# Reading a minibinder interface through its substitutions

The target was a dinitrogenase iron-molybdenum cofactor biosynthesis domain-containing protein from Bacteroidota, and the binder was an 80-residue minibinder. Every structure and binding effect described here was predicted by computation, and none was measured.

Target sequence: MKIAITSTGNTMDSMIDARFGRCAWFLIYDTETKLHNVLKNPAAEAEEGAGPAAVKFVAAQGVQKIVSGEFGVKIRPLLEELGVEMIANKESEKRVSEIIEMFNN

Starting design: VNIKKIIKKGEKLLAKSKKVRDDDKKVLKILDELRPLFHILKGAEAQALKDGDLKKAAEYKAAAMAIMNIKLKIVAPYDD

Backbone model:
Amino acid sequence: MKIAITSTGNTMDSMIDARFGRCAWFLIYDTETKLHNVLKNPAAEAEEGAGPAAVKFVAAQGVQKIVSGEFGVKIRPLLEELGVEMIANKESEKRVSEIIEMFNN
Amino acid sequence: VNIKKIIKKGEKLLAKSKKVRDDDKKVLKILDELRPLFHILKGAEAQALKDGDLKKAAEYKAAAMAIMNIKLKIVAPYDD
């Protein structure tokens, strides 16, 4: 299973980015291989439409789940229809590695 | 399933969204009207795959993504 995690930095020790559409990075973790890849979010500095652009980008990675702090009201149904489960982490001080450990069990 | 009719309805809903772009409730309602169009096409894709009709499955998949792209265009002016 592939999961995407919004991250403020490009390492597993980075904090979860609270914003989905304008997050700095997406960390893509494969729970079967236990490998990860870190991708700079191309939507982060969009003048407008960062949410929809990020939805398109994340869906193209083939992930089943996306972890972030918050998801905009208008983009939630789009992720659902694309078959991507949203996981909102309200605890803004979690590291990416802590989220990954939740899927390793 | 009539792909041309569904896409035409999708384009009409896109045009309608531009007229009400300042009213979030009306925009969300338009997105809700597009949802069944997307699901009809995804269902037709799944049935075509079951039938082994790979050409038809690809056509339905492309049409479903066209509807999704319409939804993304509707949201883009309002979301970061």
């Amino acid at each position: 299973m592939k999961i995407a995690i919004t991250s403020t930095g490009n390492t597993m020790d980075s904090m979860i980015d609270a914003r989905f559409g304008r997050c700095a990075w997406f960390l893509i973790y494969d729970t079967e291989t236990k490998l990860h890849n870190v991708l700079k979010n191309p939507a982060a500095e969009a003048e407008e439409g960062a949410g929809p652009a990020a939805v398109k980008f994340v869906a193209a990675q083939g992930v089943q789940k996306i972890v972030s702090g918050e998801f905009g009201v208008k983009i939630r149904p789009l992720l659902e229809e694309l078959g991507v489960e949203m996981i909102a982490n309200k605890e803004s001080e979690k590291r990416v590695s802590e989220i990954i450990e939740m899927f390793n069990n | 399933v009539n792909i041309k009719k569904i896409i035409k309805k999708g384009e009409k809903l896109l045009a309608k969204s531009k007229k009400v772009r300042d009213d979030d409730k009306k925009v969300l309602k338009i997105l809700d009207e597009l949802r069944p169009l997307f699901h009809i096409l995804k269902g037709a894709e799944a049935q075509a795959l079951k039938d082994g009709d790979l050409k038809k499955a690809a056509e339905y998949k492309a049409a479903a993504m066209a509807i999704m792209n319409i939804k993304l265009k509707i949201v883009a002016p309002y979301d970061d």

The starting design faced the target with its second and third helices. From helix 2, Asp24, Val27 and Leu28 gathered around target Lys74, while Arg35 and Phe38 met target Glu81. Both Asp24 and Arg35 formed salt bridges.

From helix 3, Met68, Lys71, Leu72 and Val75 covered a nonpolar patch made of target Pro52, Val55, Leu78 and Leu82, and Lys71 also paired with target Glu81. Near the binder's tail, Ala76 made a backbone hydrogen bond with target Gly49.

## The end of helix 3 and the outlying helix 1

Once D79L was made, the binder was predicted to grip the target more loosely than the running best, at this point the starting design. Asp79, in the binder's tail, had rested against target Gly51 and Pro52, at the beginning of a helix. Such sites expose backbone NH groups that suit a carboxylate, so leucine may have been a poor match. The variant could not be placed reliably on the target, which left its contacts unknown.

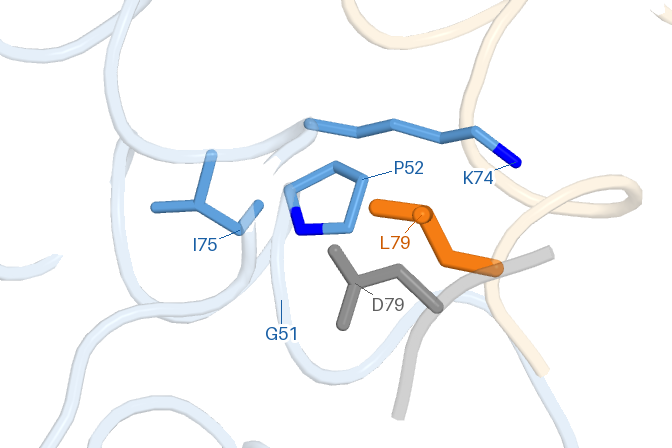
D79L beside target Gly51, Pro52, Lys74 and Ile75, with the old side chain gray, the new one orange and target residues blue. These views use one predicted model apiece and draw its polar contacts as dashes; the discussion ignores those that don't recur across predictions.

For the Y78E variant, computed affinity stayed about level with the running best. Binder Tyr78 had leaned on target Lys74, and glutamate kept that contact while adding a salt bridge. An exposed charge pair competes with water, and this one may have repaid only the loss of the ring. The substitution was not kept.

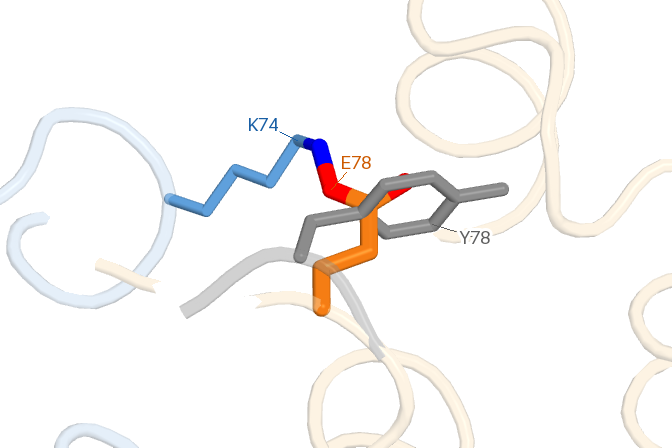
Y78E next to target Lys74.

Between the running best and the V75Y variant, the better predicted binder was the running best. Binder Val75 had sat between target Pro52 and Lys74, whereas the tyrosine variant found no dependable binding position. A large aromatic ring was probably too much for that space.

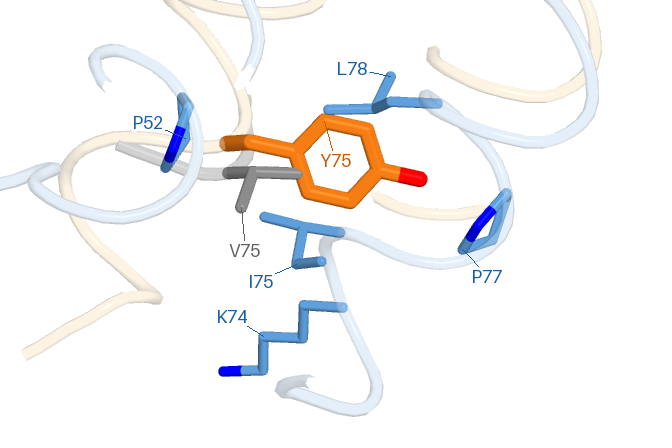
V75Y among target Pro52, Lys74, Ile75, Pro77 and Leu78.

The takeaway for E11K was that modelled binding held steady. Position 11 lay on binder helix 1, where neither glutamate nor lysine made lasting contact with the target, which plausibly explained why even a charge reversal mattered little. Glu11 stayed.

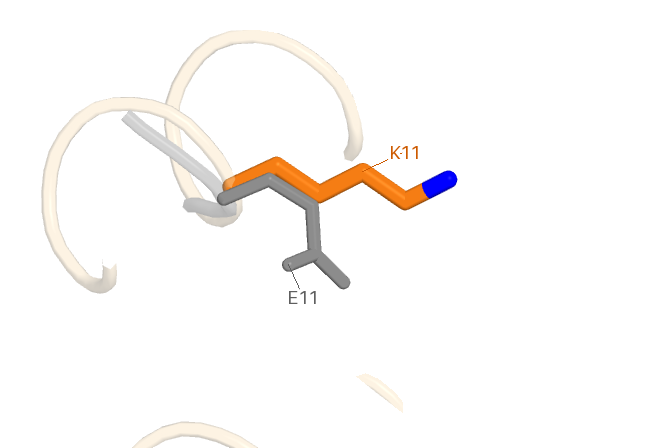
E11K, with no target residue near enough to draw.

With V75L in place, the binder was expected to hold the target about as tightly as the running best did. Like valine, leucine touched target Pro52 and Lys74. Elsewhere, binder Met65, Met68 and Leu72 gained contacts while helix 2 gave some up, including the salt bridge from Asp24 to target Lys74. These shifts may have cancelled out, and Val75 was retained.

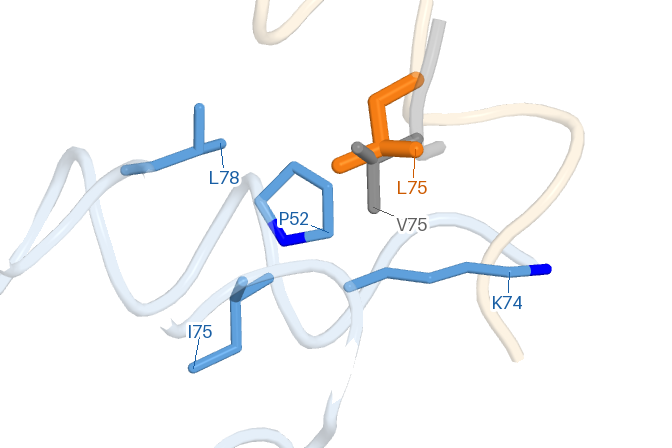
V75L with target Pro52, Lys74, Ile75 and Leu78.

## Around target Lys74 and Pro52

For D24E, predicted affinity rose far above that of the running best. Binder Asp24 had both pressed against target Lys74 and formed a salt bridge with it, while glutamate kept only the bridge. Along helix 3, Met65, Leu72 and Ala76 gained contacts with target Leu82, Leu78 and Pro52, respectively. Binder Leu28 and Tyr78 drew away from Lys74, and Arg35 lost its bridge to target Glu81.

Glutamate is one methylene group longer than aspartate, and that reach may have preserved the charge pair while helix 3 settled onto the nonpolar patch. This variant became the running best.

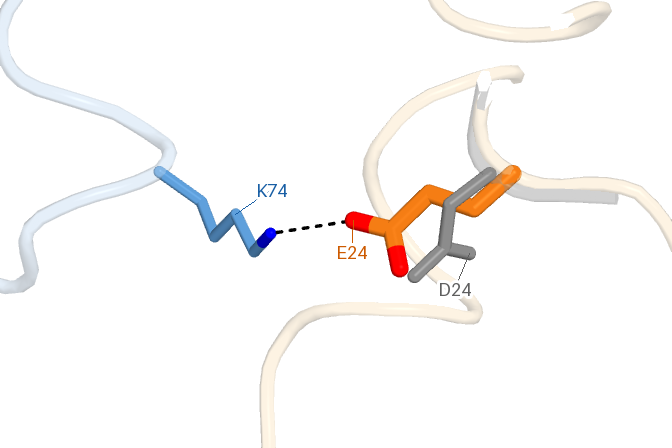
D24E and target Lys74, with the old binder laid onto the new pose.

Of the running best and the V75L/A76K variant, the predictions preferred the running best. Binder Leu75 touched target Ile75 in place of Leu78. Binder Lys76 kept the backbone bond to target Gly49, but lay against that glycine instead of Pro52. V75L had been neutral earlier, which cast suspicion on A76K, although the background had since changed and the lysine was never tested alone.

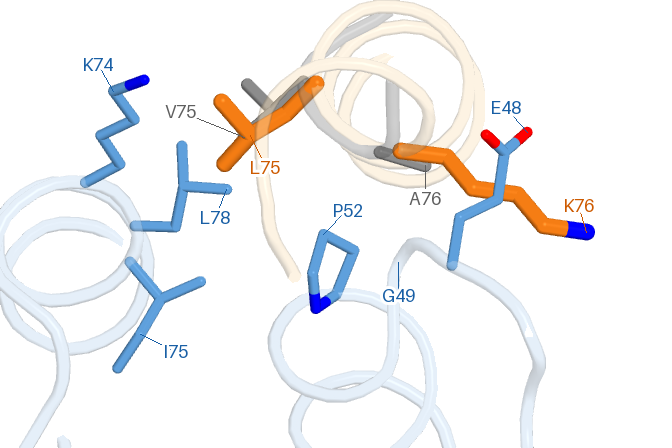
V75L/A76K near target Glu48, Gly49, Pro52, Lys74, Ile75 and Leu78.

## The patch at target Glu81 and Leu82

The result for R35L/F38V was that computed binding deteriorated sharply. On binder helix 2, Arg35 had only grazed target Glu81, while Phe38 had rested against it. The double variant had no trustworthy placement. Shrinking the phenylalanine could have removed useful packing, but the two substitutions could not be judged separately.

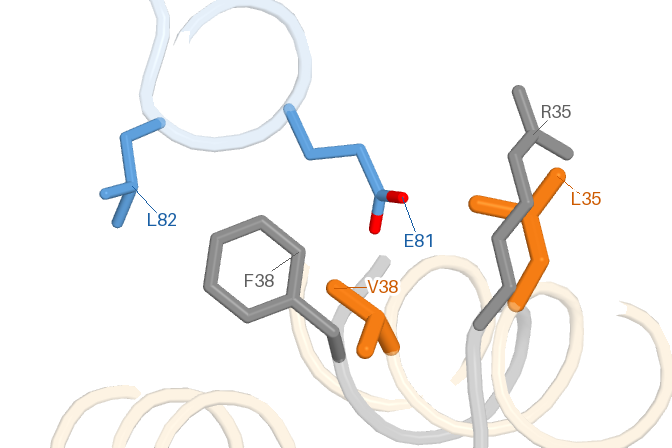
R35L/F38V facing target Glu81 and Leu82.

Once M68W was made, the modelled grip was far looser than that of the running best. Binder Met68 had fitted against target Leu78, Glu81 and Leu82, and no convincing complex emerged with tryptophan. Methionine can bend to follow a surface, whereas the broad, rigid indole probably could not fit here.

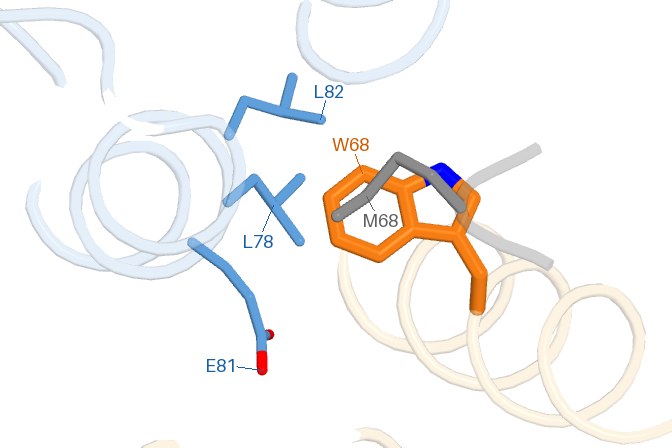
M68W opposite target Leu78, Glu81 and Leu82.

## The target loops at Arg22 and Gly49

For the D79R variant, expected affinity fell far below that of the running best. Binder Asp79 had hydrogen-bonded to the backbone of target Gly49 and Gly51 and touched Pro52. Arginine abandoned these for target Arg22, making a backbone hydrogen bond but bringing like charges together. Binder Met65 and Leu72 also lost contacts, although helix 2 gained some. Both the lost loop anchor and charge repulsion were plausible causes.

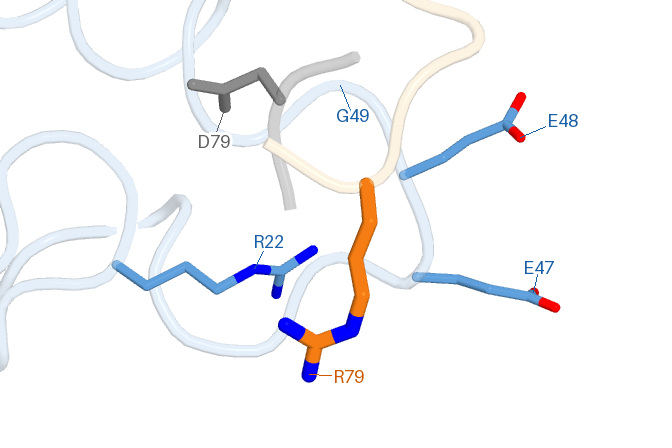
D79R near target Arg22, Glu47, Glu48 and Gly49, with the old binder laid onto the new pose.

Between the running best and V75W/P77R, the stronger predicted binder was the running best, by a wide margin. Binder Val75 had nestled among target Pro52, Lys74 and Leu78, while binder Pro77 had only brushed target Glu48. The variant could not be positioned with confidence. Crowding by tryptophan would agree with the tyrosine trial, though replacing the proline might also have altered the end of the helix.

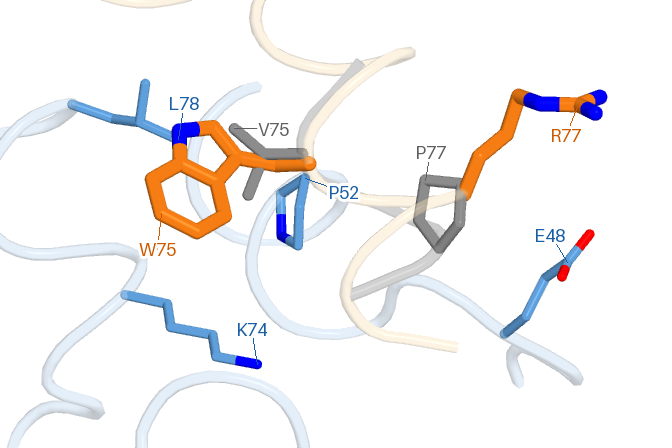
V75W/P77R with target Glu48, Pro52, Lys74 and Leu78.

## Polar positions on helices 1 and 2

The takeaway for R35S was that predicted binding improved. Where binder Arg35 had made only glancing contact with target Glu81, serine formed a hydrogen bond. Arginine might seem the natural partner for a glutamate, but a short, well-placed hydroxyl probably cost less to hold still than a long, flexible chain. R35S joined D24E in the running best.

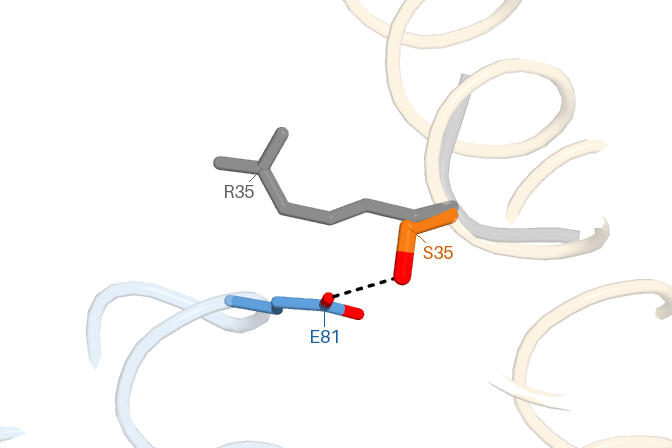
R35S beside target Glu81.

After K16E, the binder was computed to grip about as tightly as the running best. Neither side chain at this helix 1 position engaged the target consistently, echoing the charge reversal at position 11. Lys16 was retained.

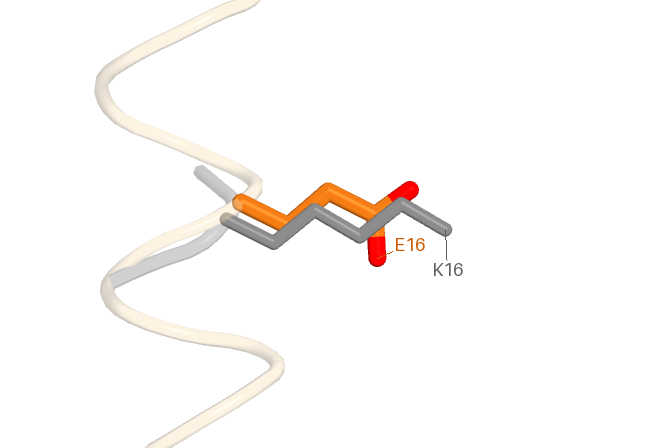
K16E, with no target residue within drawing distance.

For E24D, modelled affinity fell relative to the running best. Binder Glu24 had bridged to target Lys74, but aspartate now made no stable contact, and binder Asn69 lost its touch on target Lys56. Aspartate had reached Lys74 in the starting design, so the longer side chain seemed to matter for the way the binder now sat. Glu24 stayed.

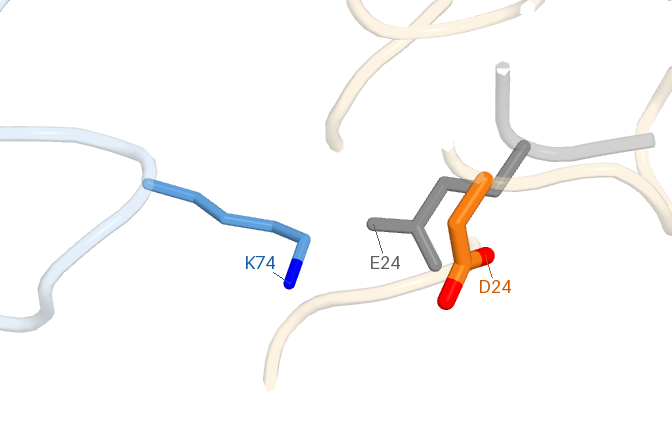
E24D opposite target Lys74.

## The polar rim of the interface

Of the running best and the K73D/D80N variant, the better binder in the predictions was the variant. On binder helix 3, Lys73 had lacked a steady partner, whereas aspartate formed a salt bridge with target Lys56. At the binder's tip, Asp80 had skimmed target Arg22 and Ala50, whereas Asn80 made a backbone hydrogen bond to Arg22. Either new interaction could have helped, and both substitutions were carried forward.

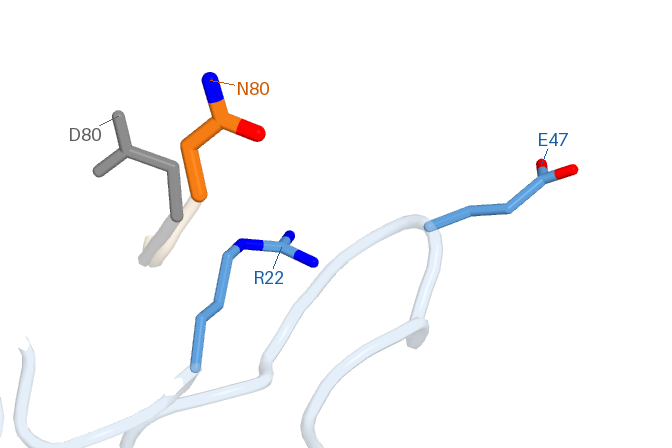
The D80N substitution near target Arg22 and Glu47.

The result for S35R/D79M was that expected binding deteriorated greatly. Binder Arg35 found no regular partner, and the hydrogen bonds from binder Ser35 and His39 to target Glu81 disappeared. Binder Met79 kept the backbone bond to target Gly49 and spread onto Lys74, Ile75 and Leu78, but lost the bond to Gly51. Binder Met68 and Val75 also shed contacts. The methionine's added packing apparently could not offset the combined losses.

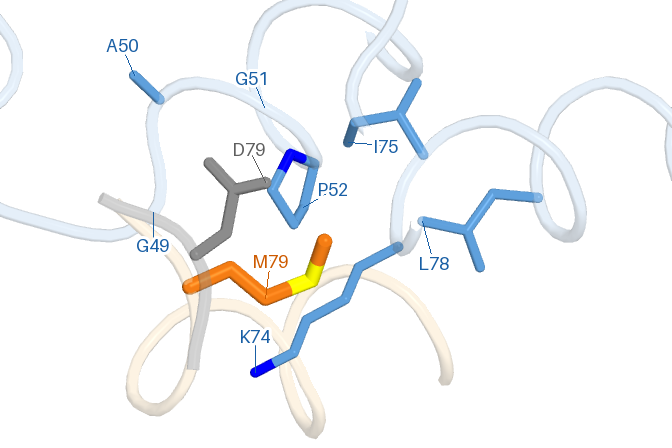
The D79M substitution among target Gly49, Ala50, Gly51, Pro52, Lys74, Ile75 and Leu78.

With S35R/D73Y made, the binder was predicted to hold on more loosely than the running best. Binder Arg35 lay against target Glu81 this time, yet the hydrogen bonds from positions 35 and 39 were again absent. Binder Tyr73 offered nothing in place of the salt bridge to target Lys56. Each substitution removed a polar link, so both may have contributed.

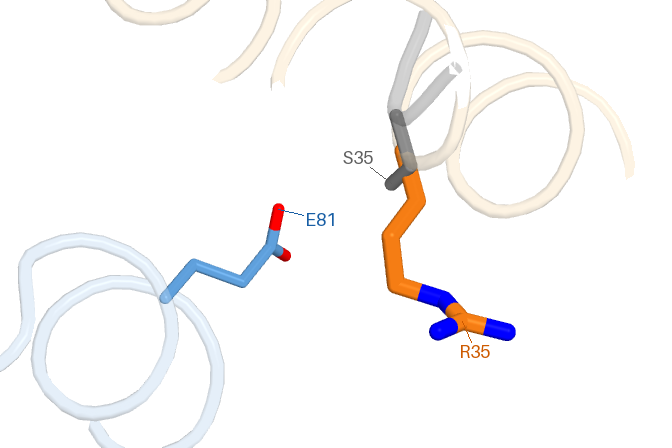
The S35R substitution next to target Glu81.

## Helix 3 over target Leu78

For N69Q/V75F, computed affinity dropped steeply from the running best. Locally, little looked amiss: binder Gln69 added a hydrogen bond to target Lys56, and Phe75 touched the same target residues as valine had. However, binder Met68, Lys71 and Leu72 all lost contact with target Leu78. The ring may have propped the helix away from the surface, in keeping with the other aromatics tried at 75, though its effect was not isolated.

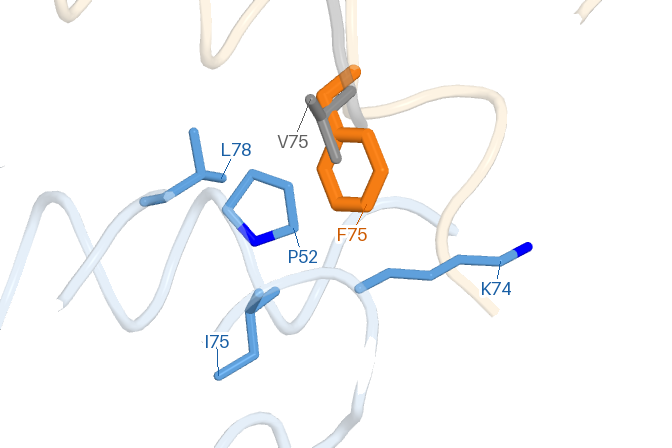
The V75F substitution with target Pro52, Lys74, Ile75 and Leu78.

Between the running best and K71V, the running best was by far the better modelled binder. Binder Lys71 had done two jobs, laying its hydrocarbon stem on target Leu78 and pairing its charged tip with target Glu81. Valine lacked the charge and scarcely reached Leu78. Binder Ser35 also lost its hydrogen bond, and binder Val75 parted from target Lys74 and Leu78, suggesting that the lysine had helped seat both helices.

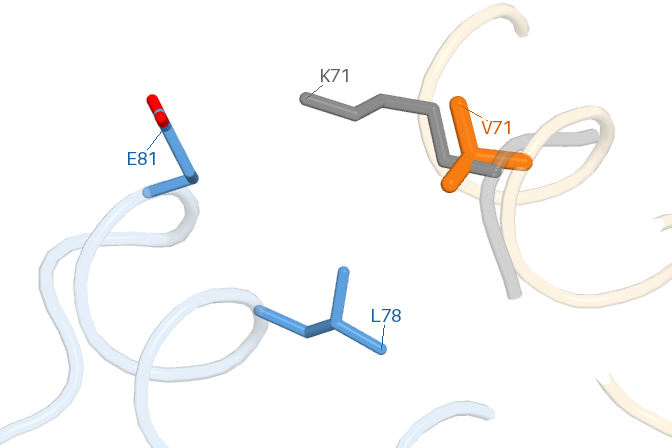
K71V facing target Leu78 and Glu81.

## The interface as a whole

The best design overall carried D24E/R35S/K73D/D80N. It was predicted to bind far better than the starting design, and its interface was modelled with confidence.

Final design: VNIKKIIKKGEKLLAKSKKVRDDEKKVLKILDELSPLFHILKGAEAQALKDGDLKKAAEYKAAAMAIMNIKLDIVAPYDN

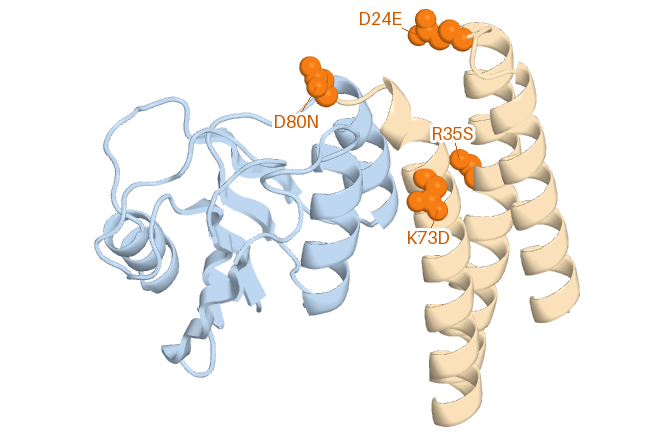
The whole final complex, with the target pale blue, the binder pale orange and side chains that differ from the start as orange spheres.

The predictions favored a closely fitted helix over target Pro52, Val55, Leu78 and Leu82. On the binder, this meant Met65, a flexible Met68, Leu72, a compact aliphatic residue at 75 and a small Ala76, with Phe38 alongside. Lys71 supplied both a nonpolar stem and a positive charge for target Glu81.

Around that center, they favored polar groups of suitable reach: glutamate at 24 for target Lys74, and serine at 35, together with His39, for target Glu81. Aspartate at 79 suited the target backbone at Gly49 and Gly51. Binder Asp73 and Asn80 were favored as a pair, meeting target Lys56 and Arg22.

The designs to avoid, by these predictions, were those with aromatic bulk at binder position 68 or 75, a short nonpolar residue at 71, or a hydrophobic or positive replacement for Asp79. Charge reversals on helix 1 offered little, and a new contact was a poor bargain when it came at the expense of the central packing or the polar links around it.